The target is a bacterial putative restriction endonuclease domain-containing protein.

Target sequence: MRWSEVLQDKSLRELPYKIELNEYGKIVMTPASNRHGYLQSKISYMLRQNVPDGEVISECAIDTEKGVKVADVAWCSDKFMTAHGFETPYSEAPEVCVEILSPSNSHQEMKDKMALYFQRGAKEVWLVSERGEVRYFDSQGERERSLLDFRIIL

Starting minibinder sequence: NEDEELGFRHISLEYEVDEENDRLIVDISFRFDDGSIISFVFINPDKGSVADIVEEGFELMRRIARSRAQ

In silico complex, binder last:
């Protein structure tokens, strides 16, 4: 299945699942909680309020080596927006990708997902716990601060 | 037989218990009369019933089939 076909079927987007495609074109469904939706909305809002440049996208679809992955929140530089517009799915990852951890996610899955984003050009990935704890990573490892010069408090 | 009237049928069902991550993975594939195949991978962290996930998959297929008929 292609991502365009997923977008055309609104019944898929009304379900309480996060939807992605794997490398075989199968629809992967992971449970999504109201807590997850709350954090996603709050992070998007705080980025738009506190980062003066770029754009913020929720549920950002990125075409990776292992299928279409959806970052819960992405921050895109002005350069990224000029080069890619609203291409769906993106062929490159936005500079900052945010993943909100849920009980259905393993640590290894998140490490693998971060690697896919870095392979596609992301500069930083945030892992956000359901308790609101934020950890920042680049391709070299964990960092104390975001490149966005903004410390989010959830 | 409502499913056959909507033009799909079940093709395969596979499931796996991922004990390391305490979750259930269910892979369901359906074939439509036009020869197209739609597959789902459900990931359930609470090791719920395989039967409940299968019924959810059939309900989803019925909704998709009805949407395509319009």

All structures and binding effects described here are computational predictions, with no experimental measurements behind them.

## Variant 1: D27Q

D27Q, in the binder's second strand, comes out far behind the starting design in the prediction. Binder D27 lies against target K26 and forms a salt bridge with it, whereas the glutamine variant cannot be placed reliably on the target. The negative charge probably helps anchor the binder. The starting design remains the parent, the design on which the next variant is built.

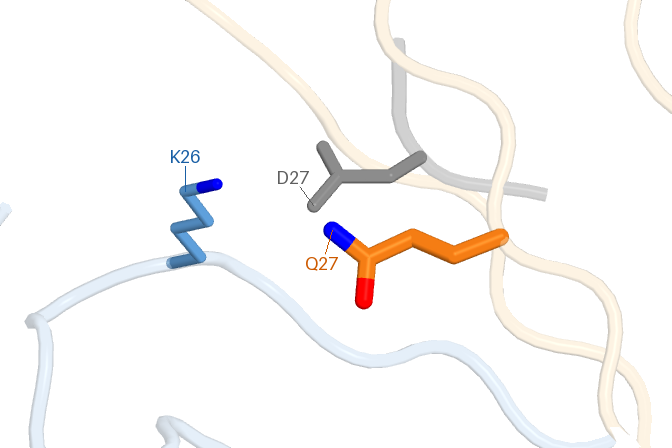
D27Q beside target K26, with the old side chain in gray, the new one in orange and the target in blue. In every panel, a dashed line is a polar contact in that particular model; the description keeps to bonds found in a majority of the models.

## Variant 2: N44E

With N44E in the third strand, the prediction puts the variant far ahead. The asparagine has no steady partner, but the glutamate hydrogen-bonds to target Y17. Its longer reach and its carboxylate, a good acceptor for a tyrosine hydroxyl, plausibly explain the gain, even though binder L60 loses contact with target M29. N44E is carried forward.

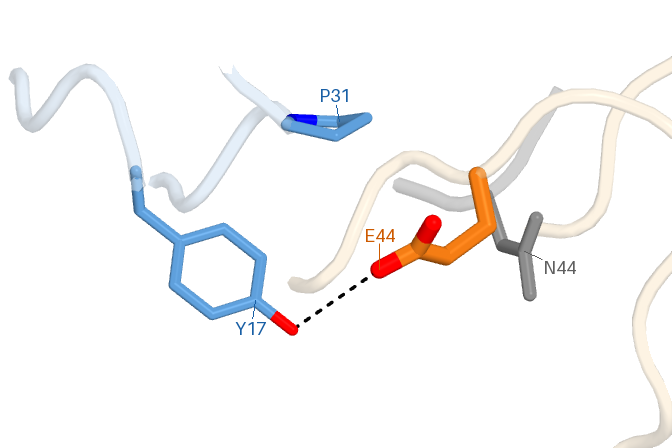
N44E with target Y17 and P31.

## Variant 3: S67E

S67E, in the second helix, comes out ahead in the prediction. Where serine makes no lasting contact, glutamate rests against target D9 and K10 and hydrogen-bonds to the backbone of K10 and S11, as well as to the S11 side chain. Binder L60 also regains target M29. These gains apparently outweigh the cost of putting a negative charge near target D9, and S67E joins the parent.

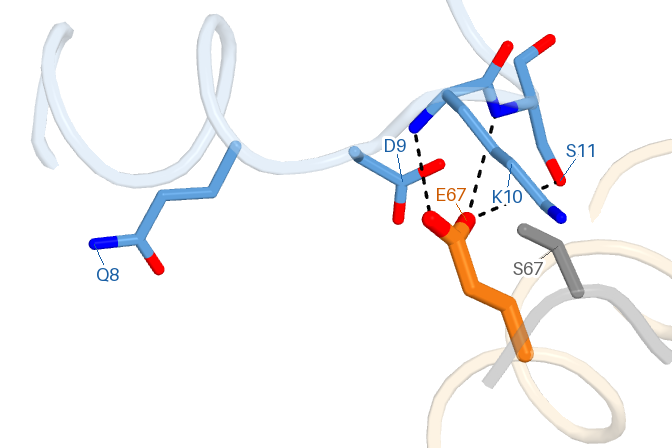
S67E with target Q8, D9, K10 and S11.

## Variant 4: V41I

The third-strand replacement V41I comes out about level with the parent. Either residue touches target K26 and V28 and pairs its backbone with target I27 and M29, so the extra methyl group seems tolerated without adding anything. Binder E67 loses its hydrogen bond to the target K10 backbone. The parent keeps valine.

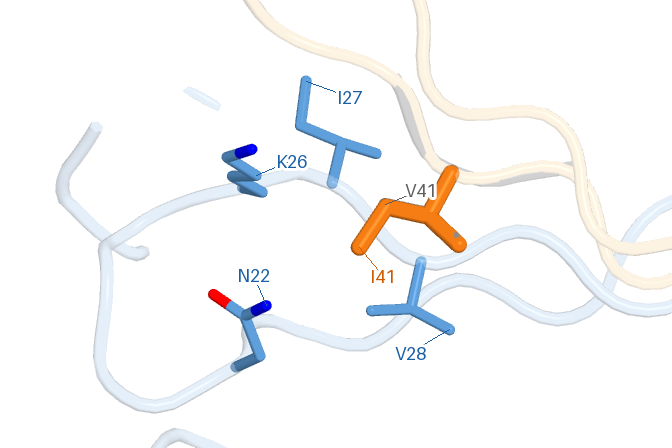
V41I with target N22, K26, I27 and V28.

## Variant 5: H10L, V41I, E55Q

Combining H10L in the first strand, V41I in the third and E55Q in the second helix leaves the variant behind in the prediction. Binder positions 10 and 55 have no steady target contact before or after, and position 41 keeps its partners. Elsewhere, binder P45 gains target P103 while binder I64 loses target D9. These contacts do not clearly explain the setback, and the set is dropped.

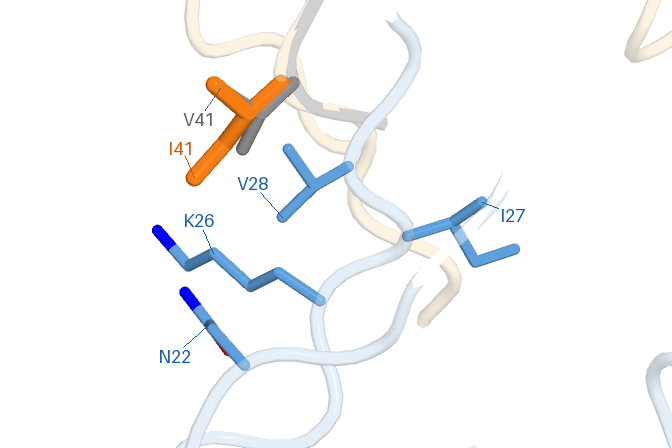
The V41I replacement of this variant, near target N22, K26, I27 and V28.

## Variant 6: N21Q

N21Q, in a binder loop, falls far behind in the prediction. Both amides sit against target S106. Binder E67 loses its bond to the target K10 backbone, but that also happens without penalty in variant 4, so the contacts leave the size of this drop unexplained. N21 stays.

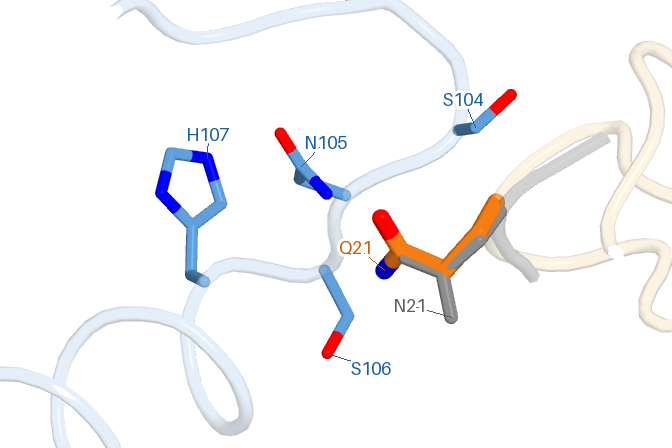
N21Q with target S104, N105, S106 and H107.

## Variant 7: S39Y

The prediction places S39Y, in the third strand, far behind the parent. Tyrosine preserves serine's contact with target K26 and its backbone pairing with target I27, but the surrounding packing changes. Binder D27, F42 and I43 lose their packing against target K26, Y17 and T30, respectively, while binder P45, R63 and E67 gain packing against target P103, L15 and S11. The bulky ring may unsettle the central strand contacts by more than the peripheral gains repay. Serine is retained.

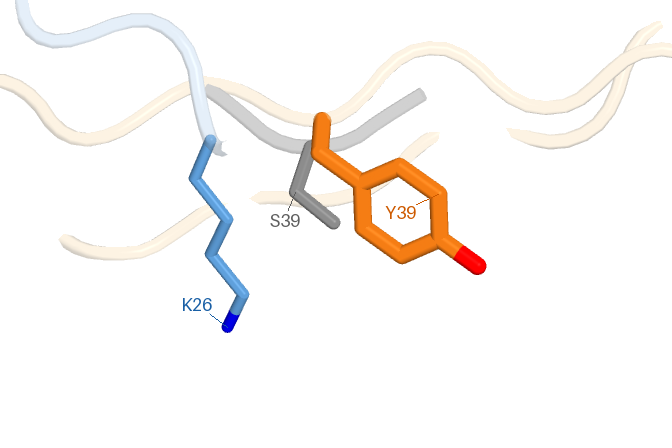
S39Y next to target K26.

## Variant 8: S39F, L60V, E67P

S39F in the third strand, with L60V and E67P in the second helix, comes out far behind in the prediction. No dependable bound arrangement emerges. Phenylalanine again puts a ring beside target K26, valine shortens a leucine that reaches target S11, L12, L15 and M29, and proline removes glutamate's hydrogen-bonding group and tends to distort helices. Any of these could contribute, and none is kept.

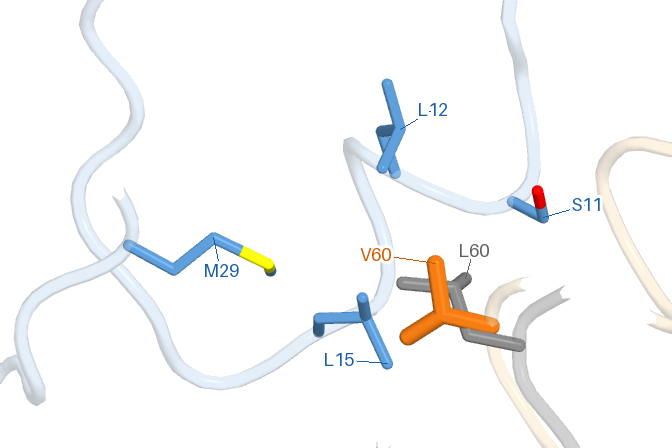
L60V with target S11, L12, L15 and M29.

## Variant 9: R63Y

R63Y, in the second helix, ends up far behind in the prediction. The backbone hydrogen bond from binder R63 to target S11 gives way to tyrosine contact with target L15. Target S11 now touches binder I64 and E67 instead of L60, and binder E44 loses both its hydrogen bond and its packing with target Y17. That distant loss may be the costly one, given the gain from N44E. The parent keeps R63.

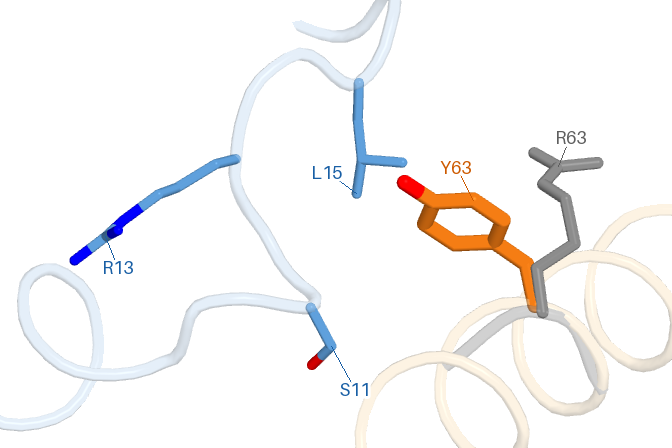
R63Y with target S11, R13 and L15, the old binder overlaid on the new pose.

## Variant 10: S39K, R63F, E67Q

Together, S39K in the third strand and R63F and E67Q in the second helix come out far behind in the prediction. The binder's placement is too uncertain to read new contacts from. Lysine could repel target K26, phenylalanine repeats the aromatic substitution at binder position 63, and glutamine may accept hydrogen bonds from target K10 and S11 less well. Their effects cannot be separated, and the parent stands.

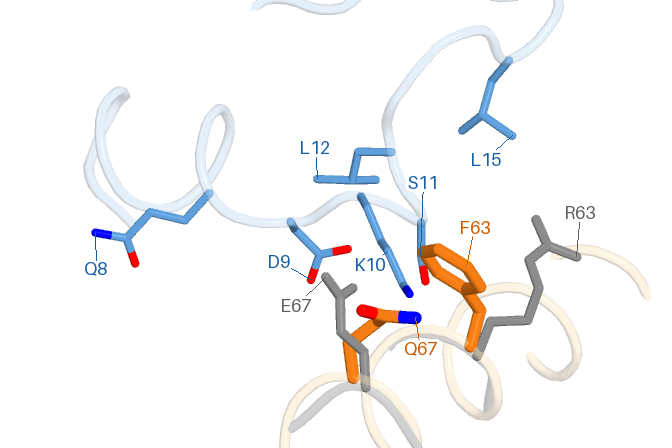
E67Q and R63F near target D9, K10, S11 and L15, the variant overlaid on the parent's pose.

## Variant 11: R23H, D27E, I43Q

This variant carries R23H and D27E in the second strand and I43Q in the third, and it trails far behind in the prediction. Histidine keeps arginine's hydrogen bond to the target S104 backbone and touches target S104 and N105, but the salt bridge to target E109 is gone. Binder E27 fails to hold target K26 despite retaining the charge. Binder Q43 hydrogen-bonds to target E109, giving up isoleucine's packing against target V28 and T30 and its backbone bond to M29.

The binder also shifts, making some new contacts while its V41 loses backbone pairing with target I27. Disrupted strand pairing and lost salt bridges are likely causes, though no single replacement can be blamed. None is carried forward.

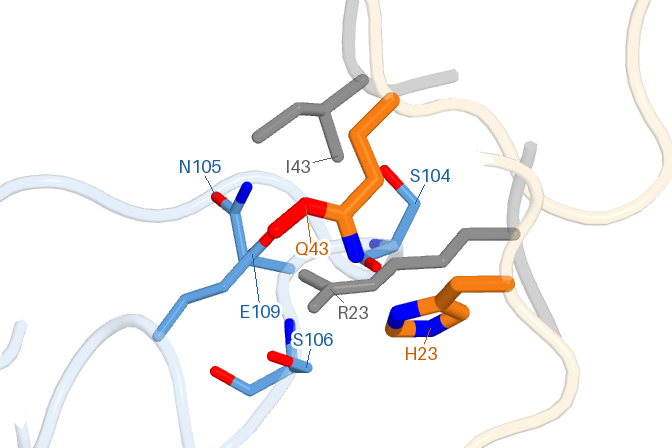
I43Q and R23H with target S104, N105, S106 and E109, the old binder overlaid on the new pose.

## Variant 12: E55Q

On its own, E55Q in the second helix comes out roughly even with the parent and is not adopted. Neither side chain steadily engages the target. Since V41I alone is also neutral, the setback in variant 5 presumably comes from H10L or from the combination.

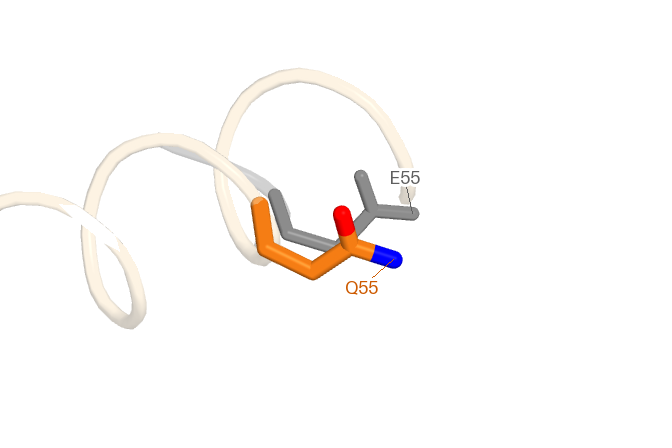
E55Q, with no target residue close enough to be drawn.

## Variant 13: E67L

E67L, in the second helix, puts the variant far behind in the prediction. No trustworthy complex is obtained. Leucine cannot reproduce glutamate's hydrogen bonds to target K10 and S11, but the starting serine makes none and still allows a defined complex. A bulky hydrophobic group at this polar patch may therefore be a problem in itself. E67 stays.

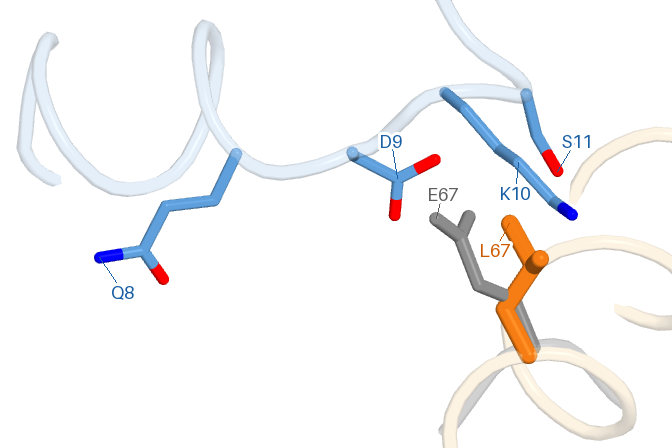
E67L near target Q8, D9, K10 and S11, the variant overlaid on the parent's pose.

## Variant 14: F40I, E56Y, I64H

F40I in the third strand, with E56Y and I64H in the second helix, comes out ahead in the prediction. Binder position 40 moves its hydrophobic contact from target I27 to M29. Binder Y56 lacks glutamate's hydrogen bond to target Y17 but still lies against it, now with an aromatic ring. Binder H64 hydrogen-bonds to target D9, plausibly a better match for a carboxylate than isoleucine offers. Meanwhile, binder E67 loses its hydrogen bond to target S11. The gain belongs to the set, and this variant becomes the parent.

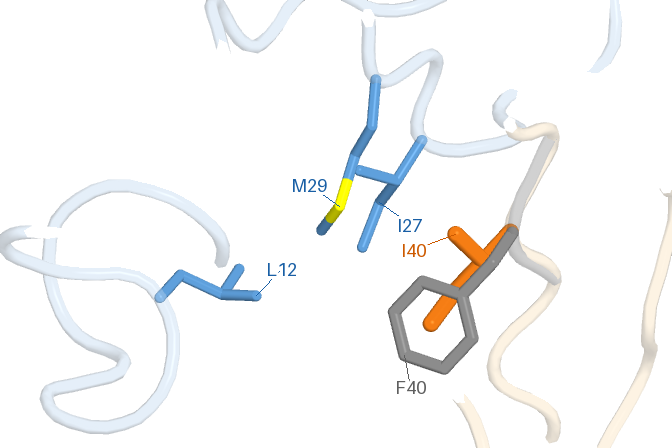
F40I with target L12, I27 and M29.

## Variant 15: E67A

The prediction has E67A, in the second helix, about level with the new parent. Here binder E67 merely touches target K10, and alanine makes no steady contact. With glutamate's hydrogen bonds already gone, there seems little left to lose. The contrast with E67L could reflect the different parent as well as alanine's small size. The parent is unchanged.

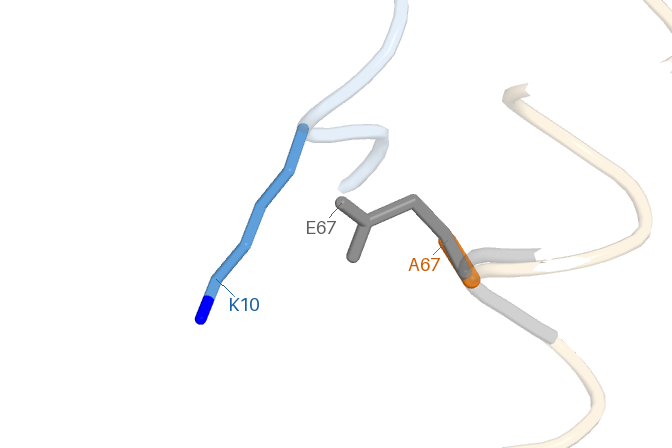
E67A beside target K10.

## Variant 16: I40F, V41I, H64I

I40F and V41I in the third strand, plus H64I in the second helix, come out essentially tied with the parent. Binder F40 touches target I27 as well as M29, position 41 keeps its partners, and I64 rests against target D9 without a hydrogen bond. Binder R63 regains its backbone bond to target S11, while binder I38 loses target M1.

Reversing F40I and I64H at no evident cost hints that E56Y matters in variant 14, although E56Y is not tested alone. The parent is retained.

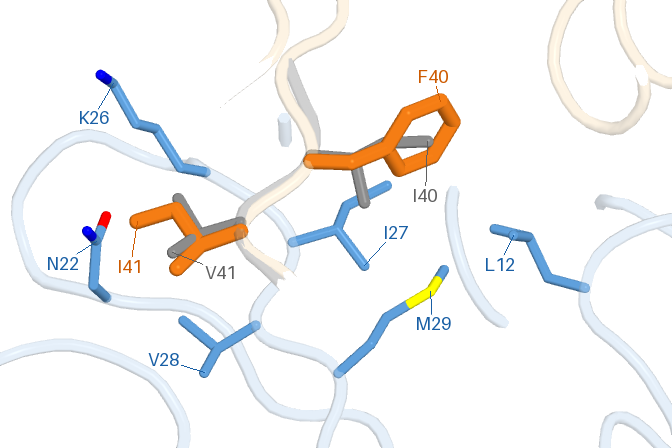
V41I and I40F with target L12, N22, K26, I27, V28 and M29.

## Variant 17: I43S, L60F, H64R

With I43S in the third strand and L60F and H64R in the second helix, the variant lands far behind in the prediction. Serine keeps the backbone bond to target M29 but loses the packing against target V28 and T30. Phenylalanine touches the same residues as leucine, and arginine forms a salt bridge with target D9 and a hydrogen bond to target S11.

Elsewhere, binder S39 loses its backbone pairing with target I27, and binder I38 and E67 lose target M1 and K10, respectively. Damage along the strand may outweigh the new polar contacts, though the individual effects are unresolved. The set is dropped.

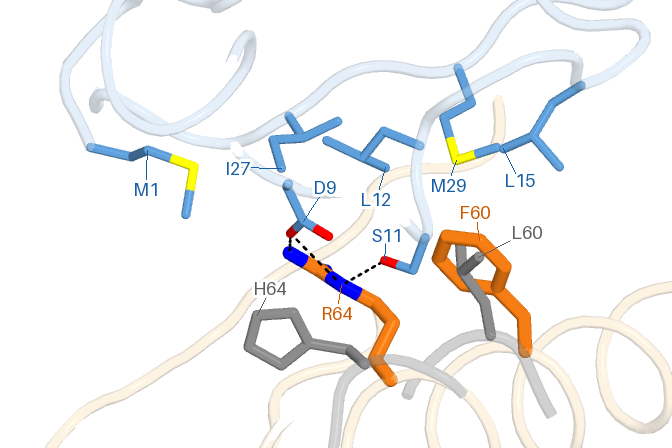
L60F and H64R with target D9, S11, L12, L15 and M29.

## What this target wants from a binder

The best design overall is variant 14, which carries F40I, N44E, E56Y, I64H and S67E and comes out far ahead of the start in the prediction, with a confidently modelled interface.

Final sequence: NEDEELGFRHISLEYEVDEENDRLIVDISFRFDDGSIISIVFIEPDKGSVADIVEYGFELMRRHARERAQ

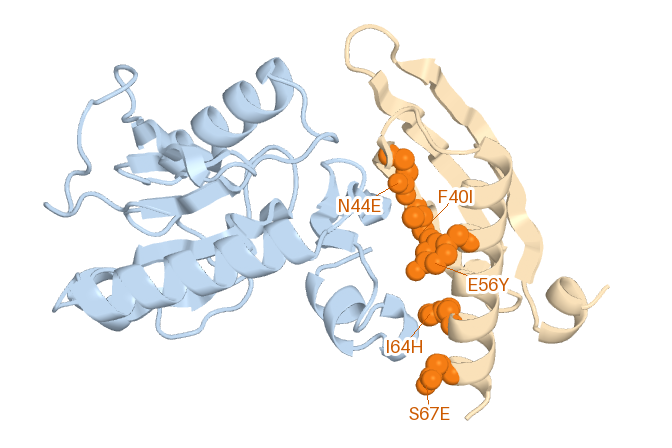
The whole final complex, with the target in pale blue, the binder in pale orange and side chains that differ from the start as orange spheres.

The predictions favor a binder strand that pairs with target I27 and M29 through the backbone of binder positions 39, 41 and 43. The preferred side chains are a small serine at 39, valine or isoleucine at 41, and hydrophobic residues at 40, 42 and 43 to cover the target's strand. Glutamate at binder position 44, reaching target Y17, gives the clearest single gain. Around this core, the favored designs keep binder D27 opposite target K26, binder R23 opposite target E109, and binder N21 against target S106.

On the binder's second helix, the predictions favor leucine at 60 against target L12, L15 and M29, and possibly tyrosine at 56 against target Y17. Position 64 accommodates histidine or isoleucine in the combinations tried. Glutamate at 67 appears useful while it hydrogen-bonds to target K10 and S11, but alanine does about as well in the final background.

The predictions argue against removing the charge at binder position 27, lengthening N21 to glutamine, or placing tyrosine at 39 or 63 or leucine at 67. Polar residues at 43 are also suspect, though they appear only in combinations. Variants that gain peripheral contacts while disturbing the paired strand or the bond from binder E44 to target Y17 consistently come out far behind.